Mutations in a minibinder against an ASCH domain-containing protein

The target is an ASCH domain-containing protein, with the sequence: MLEQVLLSLRNWFVAGKRTGRVRIEGGRLVPPAGLDLKEGQYIRITGSTFNDGLHSWPYNGLTDEEFVGTVWALAVPQAVVDLADEIAAWQAEHAEELDSPYASESFGGYSYTRVGSDGRPLTWRQQFKARLDPWRKL

The starting minibinder has the sequence: DILAEMKRRKAEGKPYSLKEMTREQLEELIRALGLSEHVAAFEAELAKYPEGELTQEKIAKAFDEFMWDNYPEEYDALYESGLYDYDPNQ

Predicted starting complex, target first:
Amino acid sequence: MLEQVLLSLRNWFVAGKRTGRVRIEGGRLVPPAGLDLKEGQYIRITGSTFNDGLHSWPYNGLTDEEFVGTVWALAVPQAVVDLADEIAAWQAEHAEELDSPYASESFGGYSYTRVGSDGRPLTWRQQFKARLDPWRKL
Amino acid sequence: DILAEMKRRKAEGKPYSLKEMTREQLEELIRALGLSEHVAAFEAELAKYPEGELTQEKIAKAFDEFMWDNYPEEYDALYESGLYDYDPNQ
Repeated sequence: MLEQVLLSLRNWFVAGKRTGRVRIEGGRLVPPAGLDLKEGQYIRITGSTFNDGLHSWPYNGLTDEEFVGTVWALAVPQAVVDLADEIAAWQAEHAEELDSPYASESFGGYSYTRVGSDGRPLTWRQQFKARLDPWRKL
Repeated sequence: DILAEMKRRKAEGKPYSLKEMTREQLEELIRALGLSEHVAAFEAELAKYPEGELTQEKIAKAFDEFMWDNYPEEYDALYESGLYDYDPNQ
């Protein structure tokens, strides 16, 4: 979920990057020279055939390769990480309702509408818009 | 033919930012994304501004809100295409 959130925000919270030869050995990124990676941060890989996307650091589930690309060190605020977890939980609880064509459903006196202003089912972007907006970049 | 123009600018290393695009270019972009029947709704959002107050920055922001609120999947796909400029130091 976090990767989708960062993409939709247009904001990856980049703290640093290195472009050049990148190696994955034993399922783990070999840290590029001059890129300070700390336990518990996120990285983004681009230019890889097998490993593009968001990853935690350290992580041992990568595919071994060498390629020319970019490793991005990310400083994702904990508030954004927690928000992505909350969105994932919301989607899991309401996945069946997101497929419903009907505008209104009630839960024993806990009524709320699961549709957007145009009558369509709410997406997570619409549901969490007020909490996402402070982080969005154009 | 806005997509061709945006691809040309990208190939030159000078992709458009959304703030550089005219109202007409943004409306062409909405059409190019397969959303031609929704251009009138975007025009209606812009019509809420007095003419003297509608800068390109405000038009780009209105486009951003319109696409986010109504067509987030098409908007994310446009972003992933790399056809418009983004801040590389996010």

All structures and effects on binding described here are computed, and none has been measured.

The first design puts proline in place of Asp76 and phenylalanine in place of Tyr79, both in binder helix 5. Asp76 forms salt bridges with target Arg10 and Arg125, hydrogen-bonds to Ser8 and touches Leu7, while Tyr79 lies against target Leu7 and Arg10. The design underperforms the starting sequence, which remains the reference, in silico. No reliable pose emerges. Proline removes a charge and may distort the helix, but the two mutations cannot be judged separately.

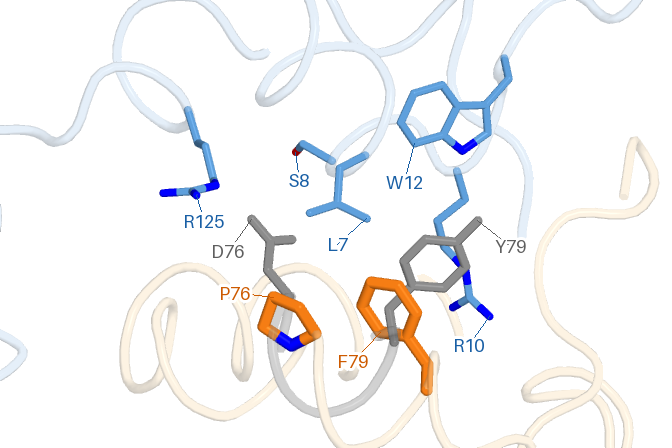
Proline in place of Asp76 and phenylalanine in place of Tyr79, with old side chains gray, new ones orange, and target Leu7, Ser8, Arg10 and Arg125 blue. Dashes in these pictures mark polar contacts in a single prediction; the text follows the consensus of the predictions, so the two can differ.

The next design has tyrosine in place of Trp68, in helix 4, and alanine in place of Glu80, in helix 5. Trp68 rests against target Ser8, Arg125, Leu132 and Arg136, and Glu80 against target Leu7. Predicted binding is much weaker, and the binder's placement is uncertain. Both side chains shrink, so packing could be lost at either site.

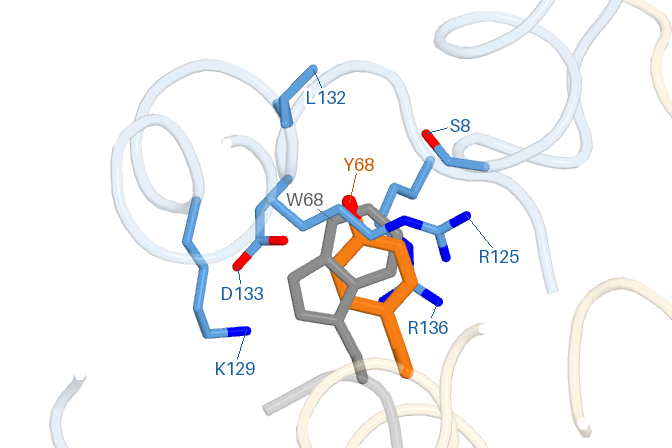
Tyrosine in place of Trp68, with target Ser8, Arg125, Leu132 and Arg136.

Leucine in place of Trp68 alters the same helix 4 contact, with no other mutation. This is expected to hurt. The complex is not modelled with confidence, but leucine may cover the long target arginine side chains less well than a flat ring does.

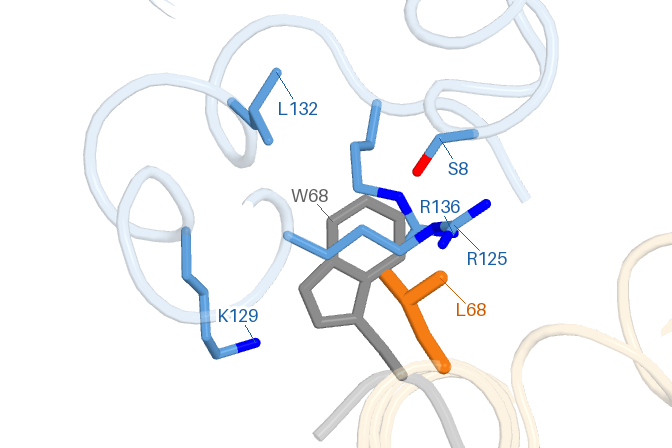
Leucine in place of Trp68, among target Ser8, Arg125, Leu132 and Arg136.

Glutamate in place of Asp76 lengthens the acid that bridges target Arg10 and Arg125. Predicted binding weakens, with no dependable pose. Since the charge is preserved, the reach and geometry of the carboxylate probably matter too.

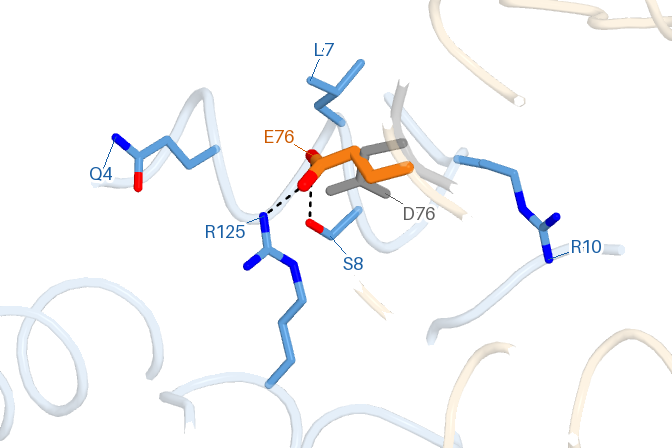
Glutamate in place of Asp76, near target Ser8, Arg10 and Arg125.

Tyrosine in place of Trp68 now appears alone, at the site bordered by target Ser8, Arg125, Leu132 and Arg136. It roughly matches the reference in silico and is not retained. The pose shifts, with tyrosine keeping both arginine contacts while binder Asp76 loses its hold on target Leu7 and Ser8. A smaller ring seems sufficient here, which suggests that alanine at position 80 drove the earlier large loss, at least alongside Tyr68.

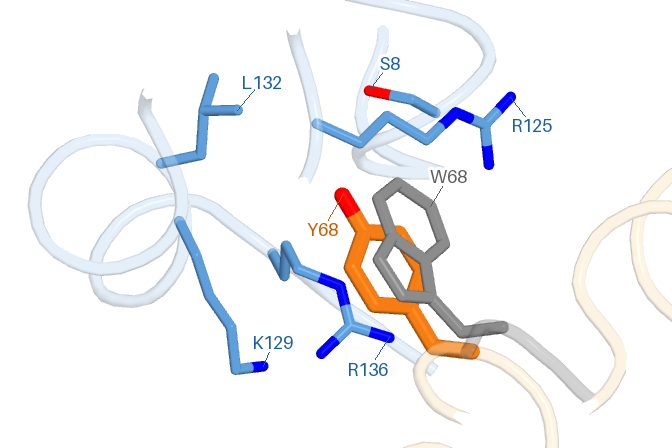
Tyrosine in place of Trp68, beside target Ser8, Arg125, Leu132 and Arg136.

Histidine in place of Asp76 exchanges the partner of target Arg10 and Arg125 for a mostly neutral ring. The design underperforms in silico and cannot be placed reliably. Together with the glutamate result, this points to a need for both negative charge and a short side chain.

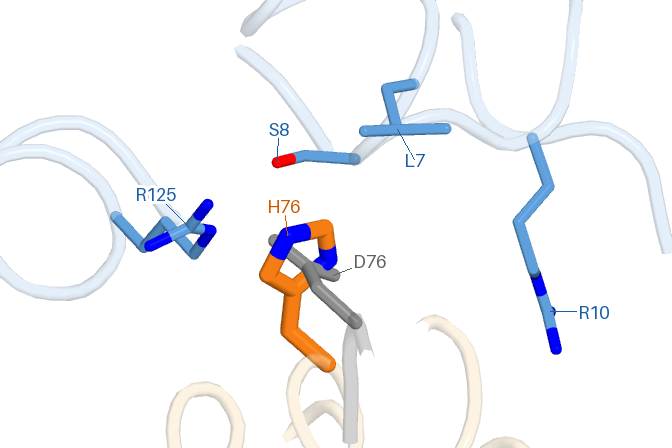
Histidine in place of Asp76, with target Leu7, Ser8, Arg10 and Arg125.

Helix 4 next receives glycine in place of Asp64 and leucine in place of Glu65. Asp64 forms a salt bridge with target Arg136 and touches Leu138, whereas Glu65 has no consistent partner. The pair is expected to hurt, and the binding mode is unresolved. Loss of the salt bridge or loosening of the helix by glycine could be responsible, though leucine may also contribute.

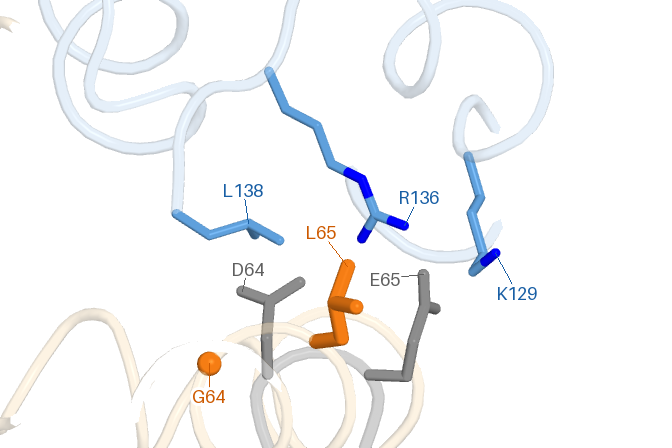
Glycine in place of Asp64 and leucine in place of Glu65, with target Lys129, Arg136 and Leu138.

Leucine in place of Asp69 changes a helix 4 residue that forms a salt bridge with target Lys129 and hydrogen-bonds through its backbone to target Gln126. The design outperforms the reference in silico and replaces it, so Leu69 is carried forward. In a shifted pose, leucine lies against target Gln126, binder Glu65 reaches target Lys129, and binder Trp68 hydrogen-bonds to the backbone of target Ser8. Binder Asp76 loses its own bond to that serine. The benefit may come as much from this reseating as from the leucine contact itself.

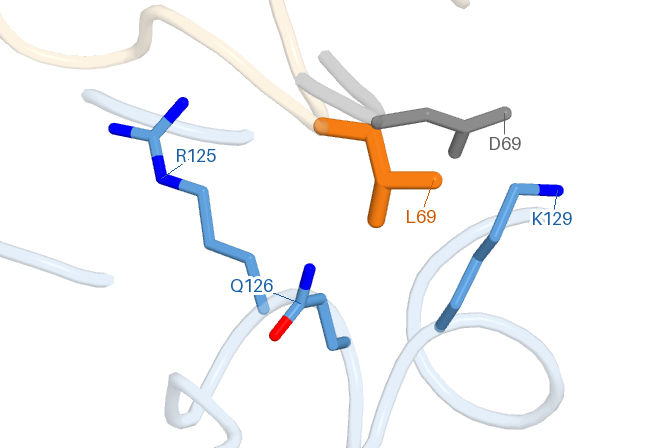
Leucine in place of Asp69, near target Arg125, Gln126 and Lys129.

Aspartate in place of Tyr86 alters the loop after helix 5. In the current reference, Tyr86 touches target Arg10, Lys137 and Leu138 and hydrogen-bonds to the Arg10 backbone. Predicted binding becomes much weaker, and no clear pose is found. Despite the basic residues nearby, the site probably depends on nonpolar packing that aspartate cannot supply.

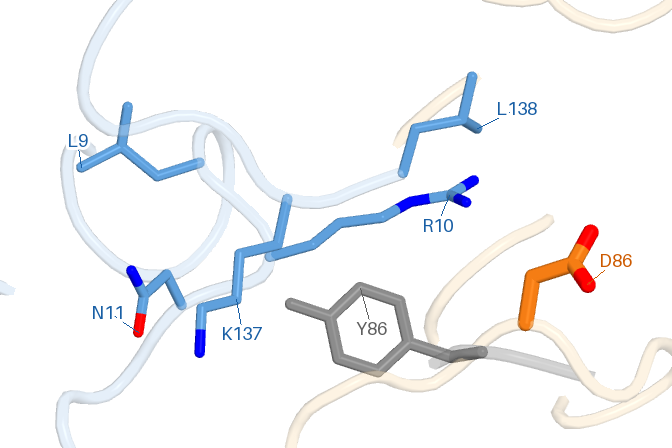
Aspartate in place of Tyr86, with target Arg10, Lys137 and Leu138.

Another design has phenylalanine in place of both Asp76 and Tyr86. The former pairs with target Arg10 and Arg125, and the latter contacts target Arg10, Lys137 and Leu138. It underperforms greatly in silico, leaving the pose uncertain. Losing the salt bridges is a plausible cause, although the missing tyrosine hydroxyl is not tested separately.

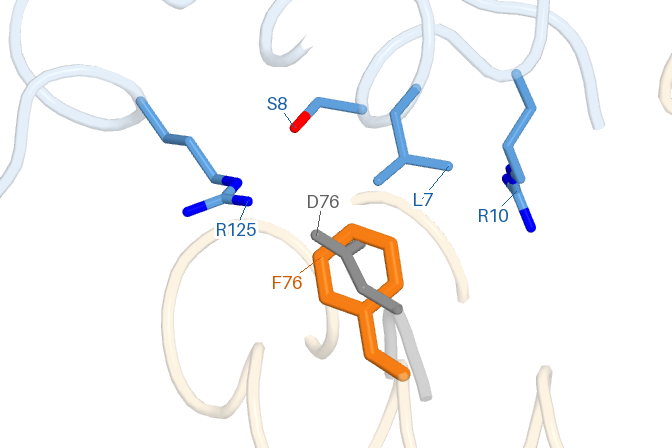
Phenylalanine in place of Asp76, beside target Leu7, Ser8, Arg10 and Arg125.

Arginine in place of Leu18 is combined with leucine in place of Tyr75. Leu18, in a loop, only grazes target Leu138, while Tyr75 in helix 5 hydrogen-bonds through its backbone to target Arg10. The combination is expected to hurt considerably, and its contacts cannot be assigned. Arginine may be repelled by this basic surface, or the Tyr75 ring may be needed to position helix 5.

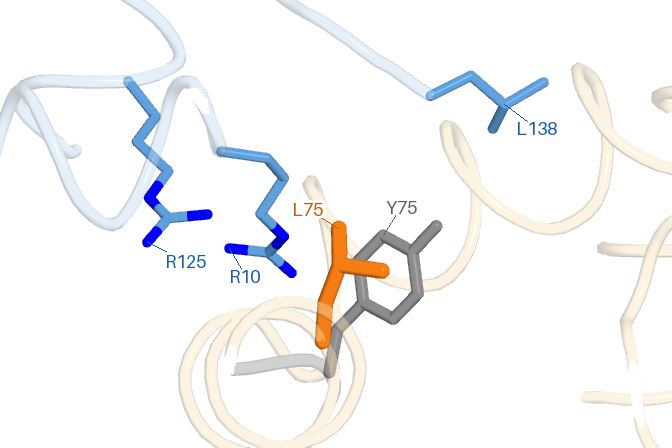
Leucine in place of Tyr75, overlaid on the reference pose, with target Arg10, Arg125 and Leu138.

Glutamine in place of Pro72 changes a helix 5 residue that leans on target Arg125. Predicted binding is far weaker. Glutamine keeps that contact and adds a hydrogen bond to target Thr123, but the pose moves and binder Trp68 parts from target Lys129. These contacts do not readily explain so large a loss.

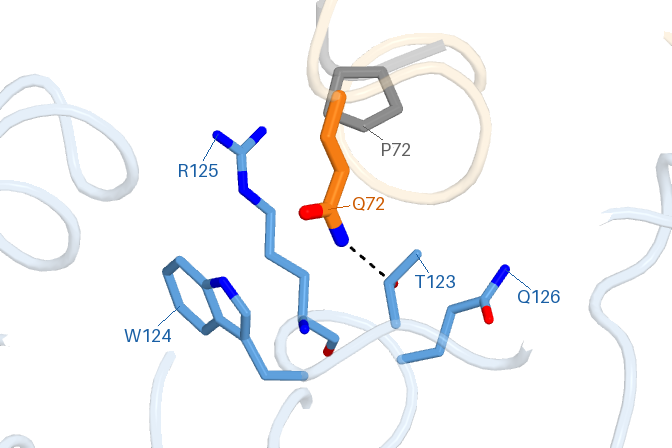
Glutamine in place of Pro72, near target Thr123 and Arg125.

Tyrosine in place of Trp68 is next made with Leu69 present. Here Trp68 touches target Ser8, Arg125, Lys129, Leu132 and Arg136 and hydrogen-bonds to the Ser8 backbone. In silico, the design underperforms by a wide margin. Tyrosine still meets the serine and both arginines, but loses the other contacts and the hydrogen bond. Tryptophan does more in this pose than in the starting one, which may explain why a previously neutral mutation is now costly.

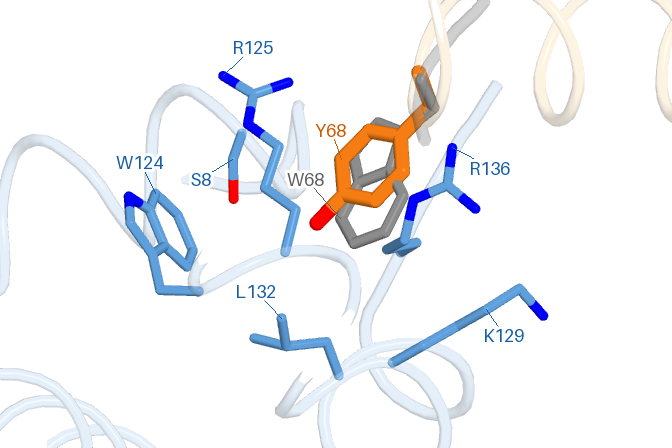
Tyrosine in place of Trp68, with target Ser8, Arg125, Lys129, Leu132 and Arg136.

Glutamine in place of Asp64 accompanies glutamate in place of Tyr86. Asp64 pairs with target Arg136, Tyr86 lies against target Arg10 and Lys137, and both touch target Leu138. Much weaker binding is predicted, without a trustworthy pose. Neutralizing a salt bridge and placing a charge at a packing site could each contribute.

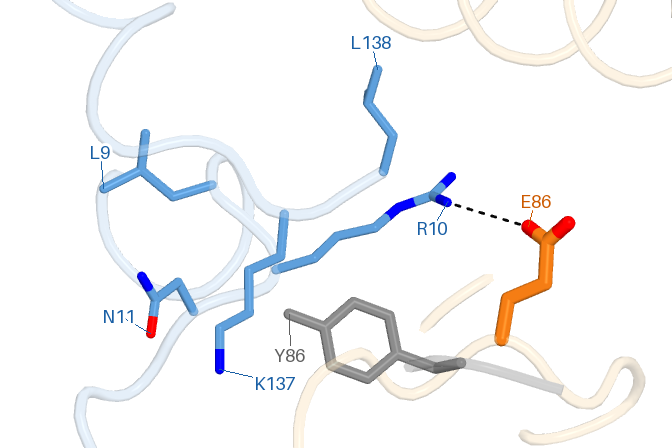
Glutamate in place of Tyr86, beside target Arg10, Lys137 and Leu138.

Tryptophan in place of Pro72 brings a large ring to the contact with target Arg125. Predicted binding is essentially unchanged, and the reference keeps proline. Tryptophan touches target Thr123 as well as Arg125, so the site appears to have room for bulk without rewarding it. Its nonpolar character may be what distinguishes it from glutamine.

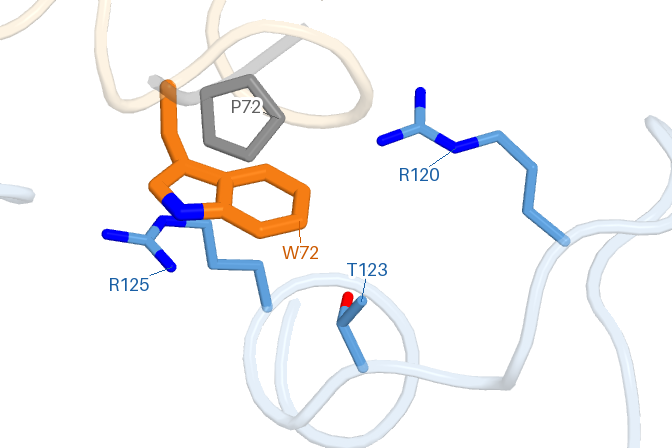
Tryptophan in place of Pro72, with target Arg120, Thr123 and Arg125.

Glutamine in place of Tyr79 replaces the helix 5 ring that lies across target Leu7 and Arg10. This mutation is expected to hurt substantially. No pose is well supported, but a flexible amide is probably a poor substitute for a broad surface against the leucine and the arginine's carbon chain.

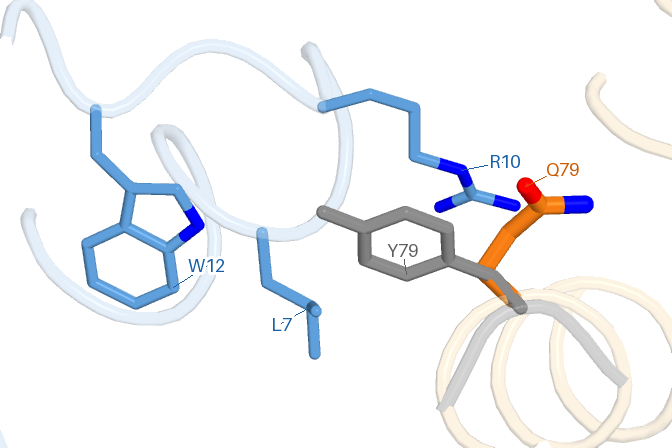
Glutamine in place of Tyr79, overlaid on the reference pose, with target Leu7, Arg10 and Trp12.

Tyrosine in place of Trp68 is then paired with glutamate in place of Tyr75. Trp68 spans the target patch around Ser8, Arg125 and Arg136, and the Tyr75 backbone bonds to target Arg10. The design strongly underperforms in silico and has no settled pose. Tyr68 alone is already costly in this reference, so the effect of glutamate is unclear.

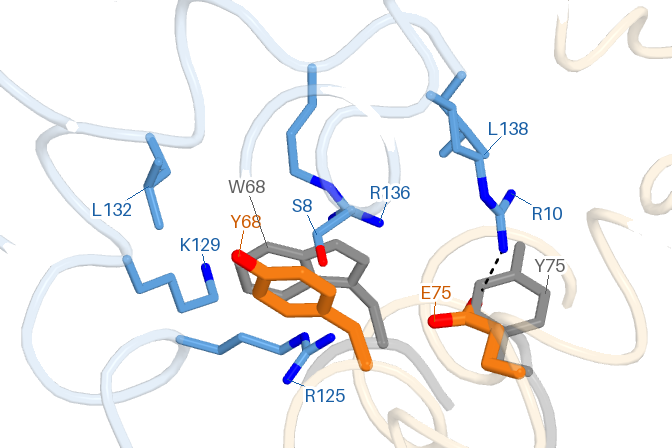
Tyrosine in place of Trp68 and glutamate in place of Tyr75, with target Ser8, Arg10, Arg125 and Arg136.

Tyrosine in place of Trp68 is also paired with valine in place of Tyr86. The old residues hydrogen-bond to the target backbone at Ser8 and Arg10, respectively, and pack against the surrounding side chains. Predicted binding is much stronger, and the design becomes the reference with both mutations. Tyr68 contacts target Ser8, Arg125 and Arg136, Val86 contacts target Arg10, Lys137 and Leu138, and binder Leu18 now settles against target Leu138. Both hydrogen bonds are gone. Because Tyr68 alone is strongly unfavorable on the same background, valine accounts for the reversal, although its effect alongside Trp68 is unknown. Its compact nonpolar side chain may let the binder sit more snugly.

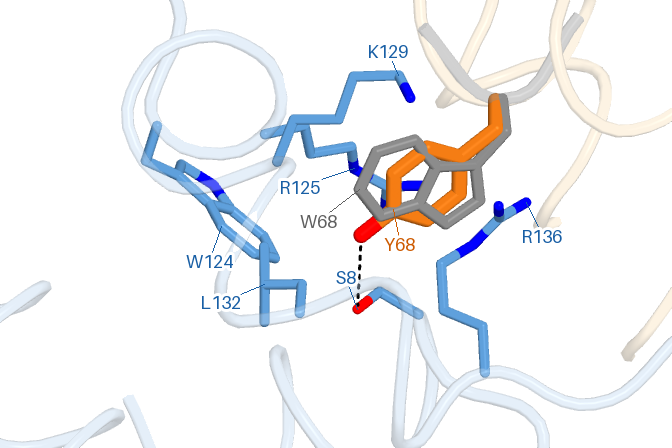
Tyrosine in place of Trp68, among target Ser8, Arg125, Lys129, Leu132 and Arg136.

Tyrosine in place of Glu65 is combined with tryptophan in place of Tyr75. Glu65 now forms a salt bridge with target Lys129, while Tyr75 lies against target Arg10 and bonds to it through the binder backbone. These mutations are expected to hurt greatly and are not retained. With the pose uncertain, the lost charge pair and crowding by the larger rings are both possible causes.

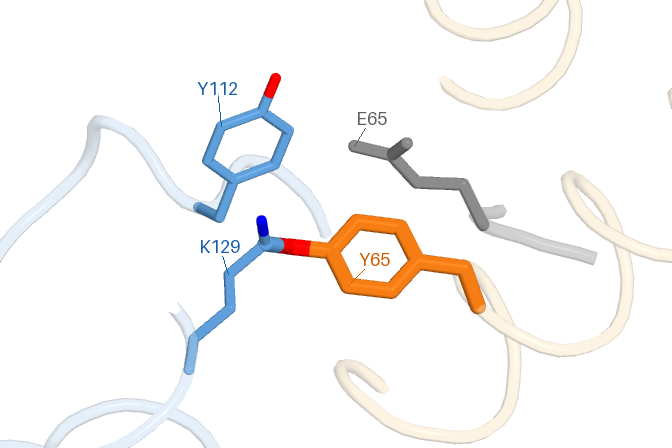
Tyrosine in place of Glu65, near target Tyr112 and Lys129.

The best design overall carries Tyr68, Leu69 and Val86 and far outperforms the starting minibinder in silico, with a confidently modelled interface. Its sequence is: DILAEMKRRKAEGKPYSLKEMTREQLEELIRALGLSEHVAAFEAELAKYPEGELTQEKIAKAFDEFMYLNYPEEYDALYESGLYDVDPNQ

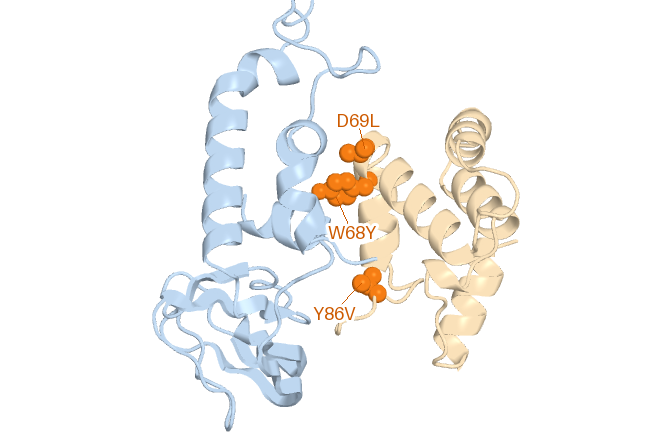
The final complex, with the target pale blue, the binder pale orange and side chains that differ from the start as orange spheres.

The predictions favor a binder that meets this target's basic side chains with both well-placed acids and nonpolar surface. Binder Asp76 pairs with target Arg10 and Arg125, Asp64 with target Arg136, and Glu65 with target Lys129. Aromatic rings are favored at binder position 68, against target Arg125 and Arg136, and at position 79, where tyrosine covers target Leu7 and Arg10 and, in the best design, hydrogen-bonds to target Trp12. Leucine suits position 69, and valine suits position 86 alongside Tyr68. Tyr75 and Glu80 appear worth keeping, although they change only in paired mutations.

The predictions disfavor replacing Asp76, even with glutamate, as well as leucine at position 68, glutamine at 72 or 79, and an acid at 86. They also favor choosing positions 68, 69 and 86 together, since the same tyrosine at 68 is neutral, costly or part of the best design depending on the other two.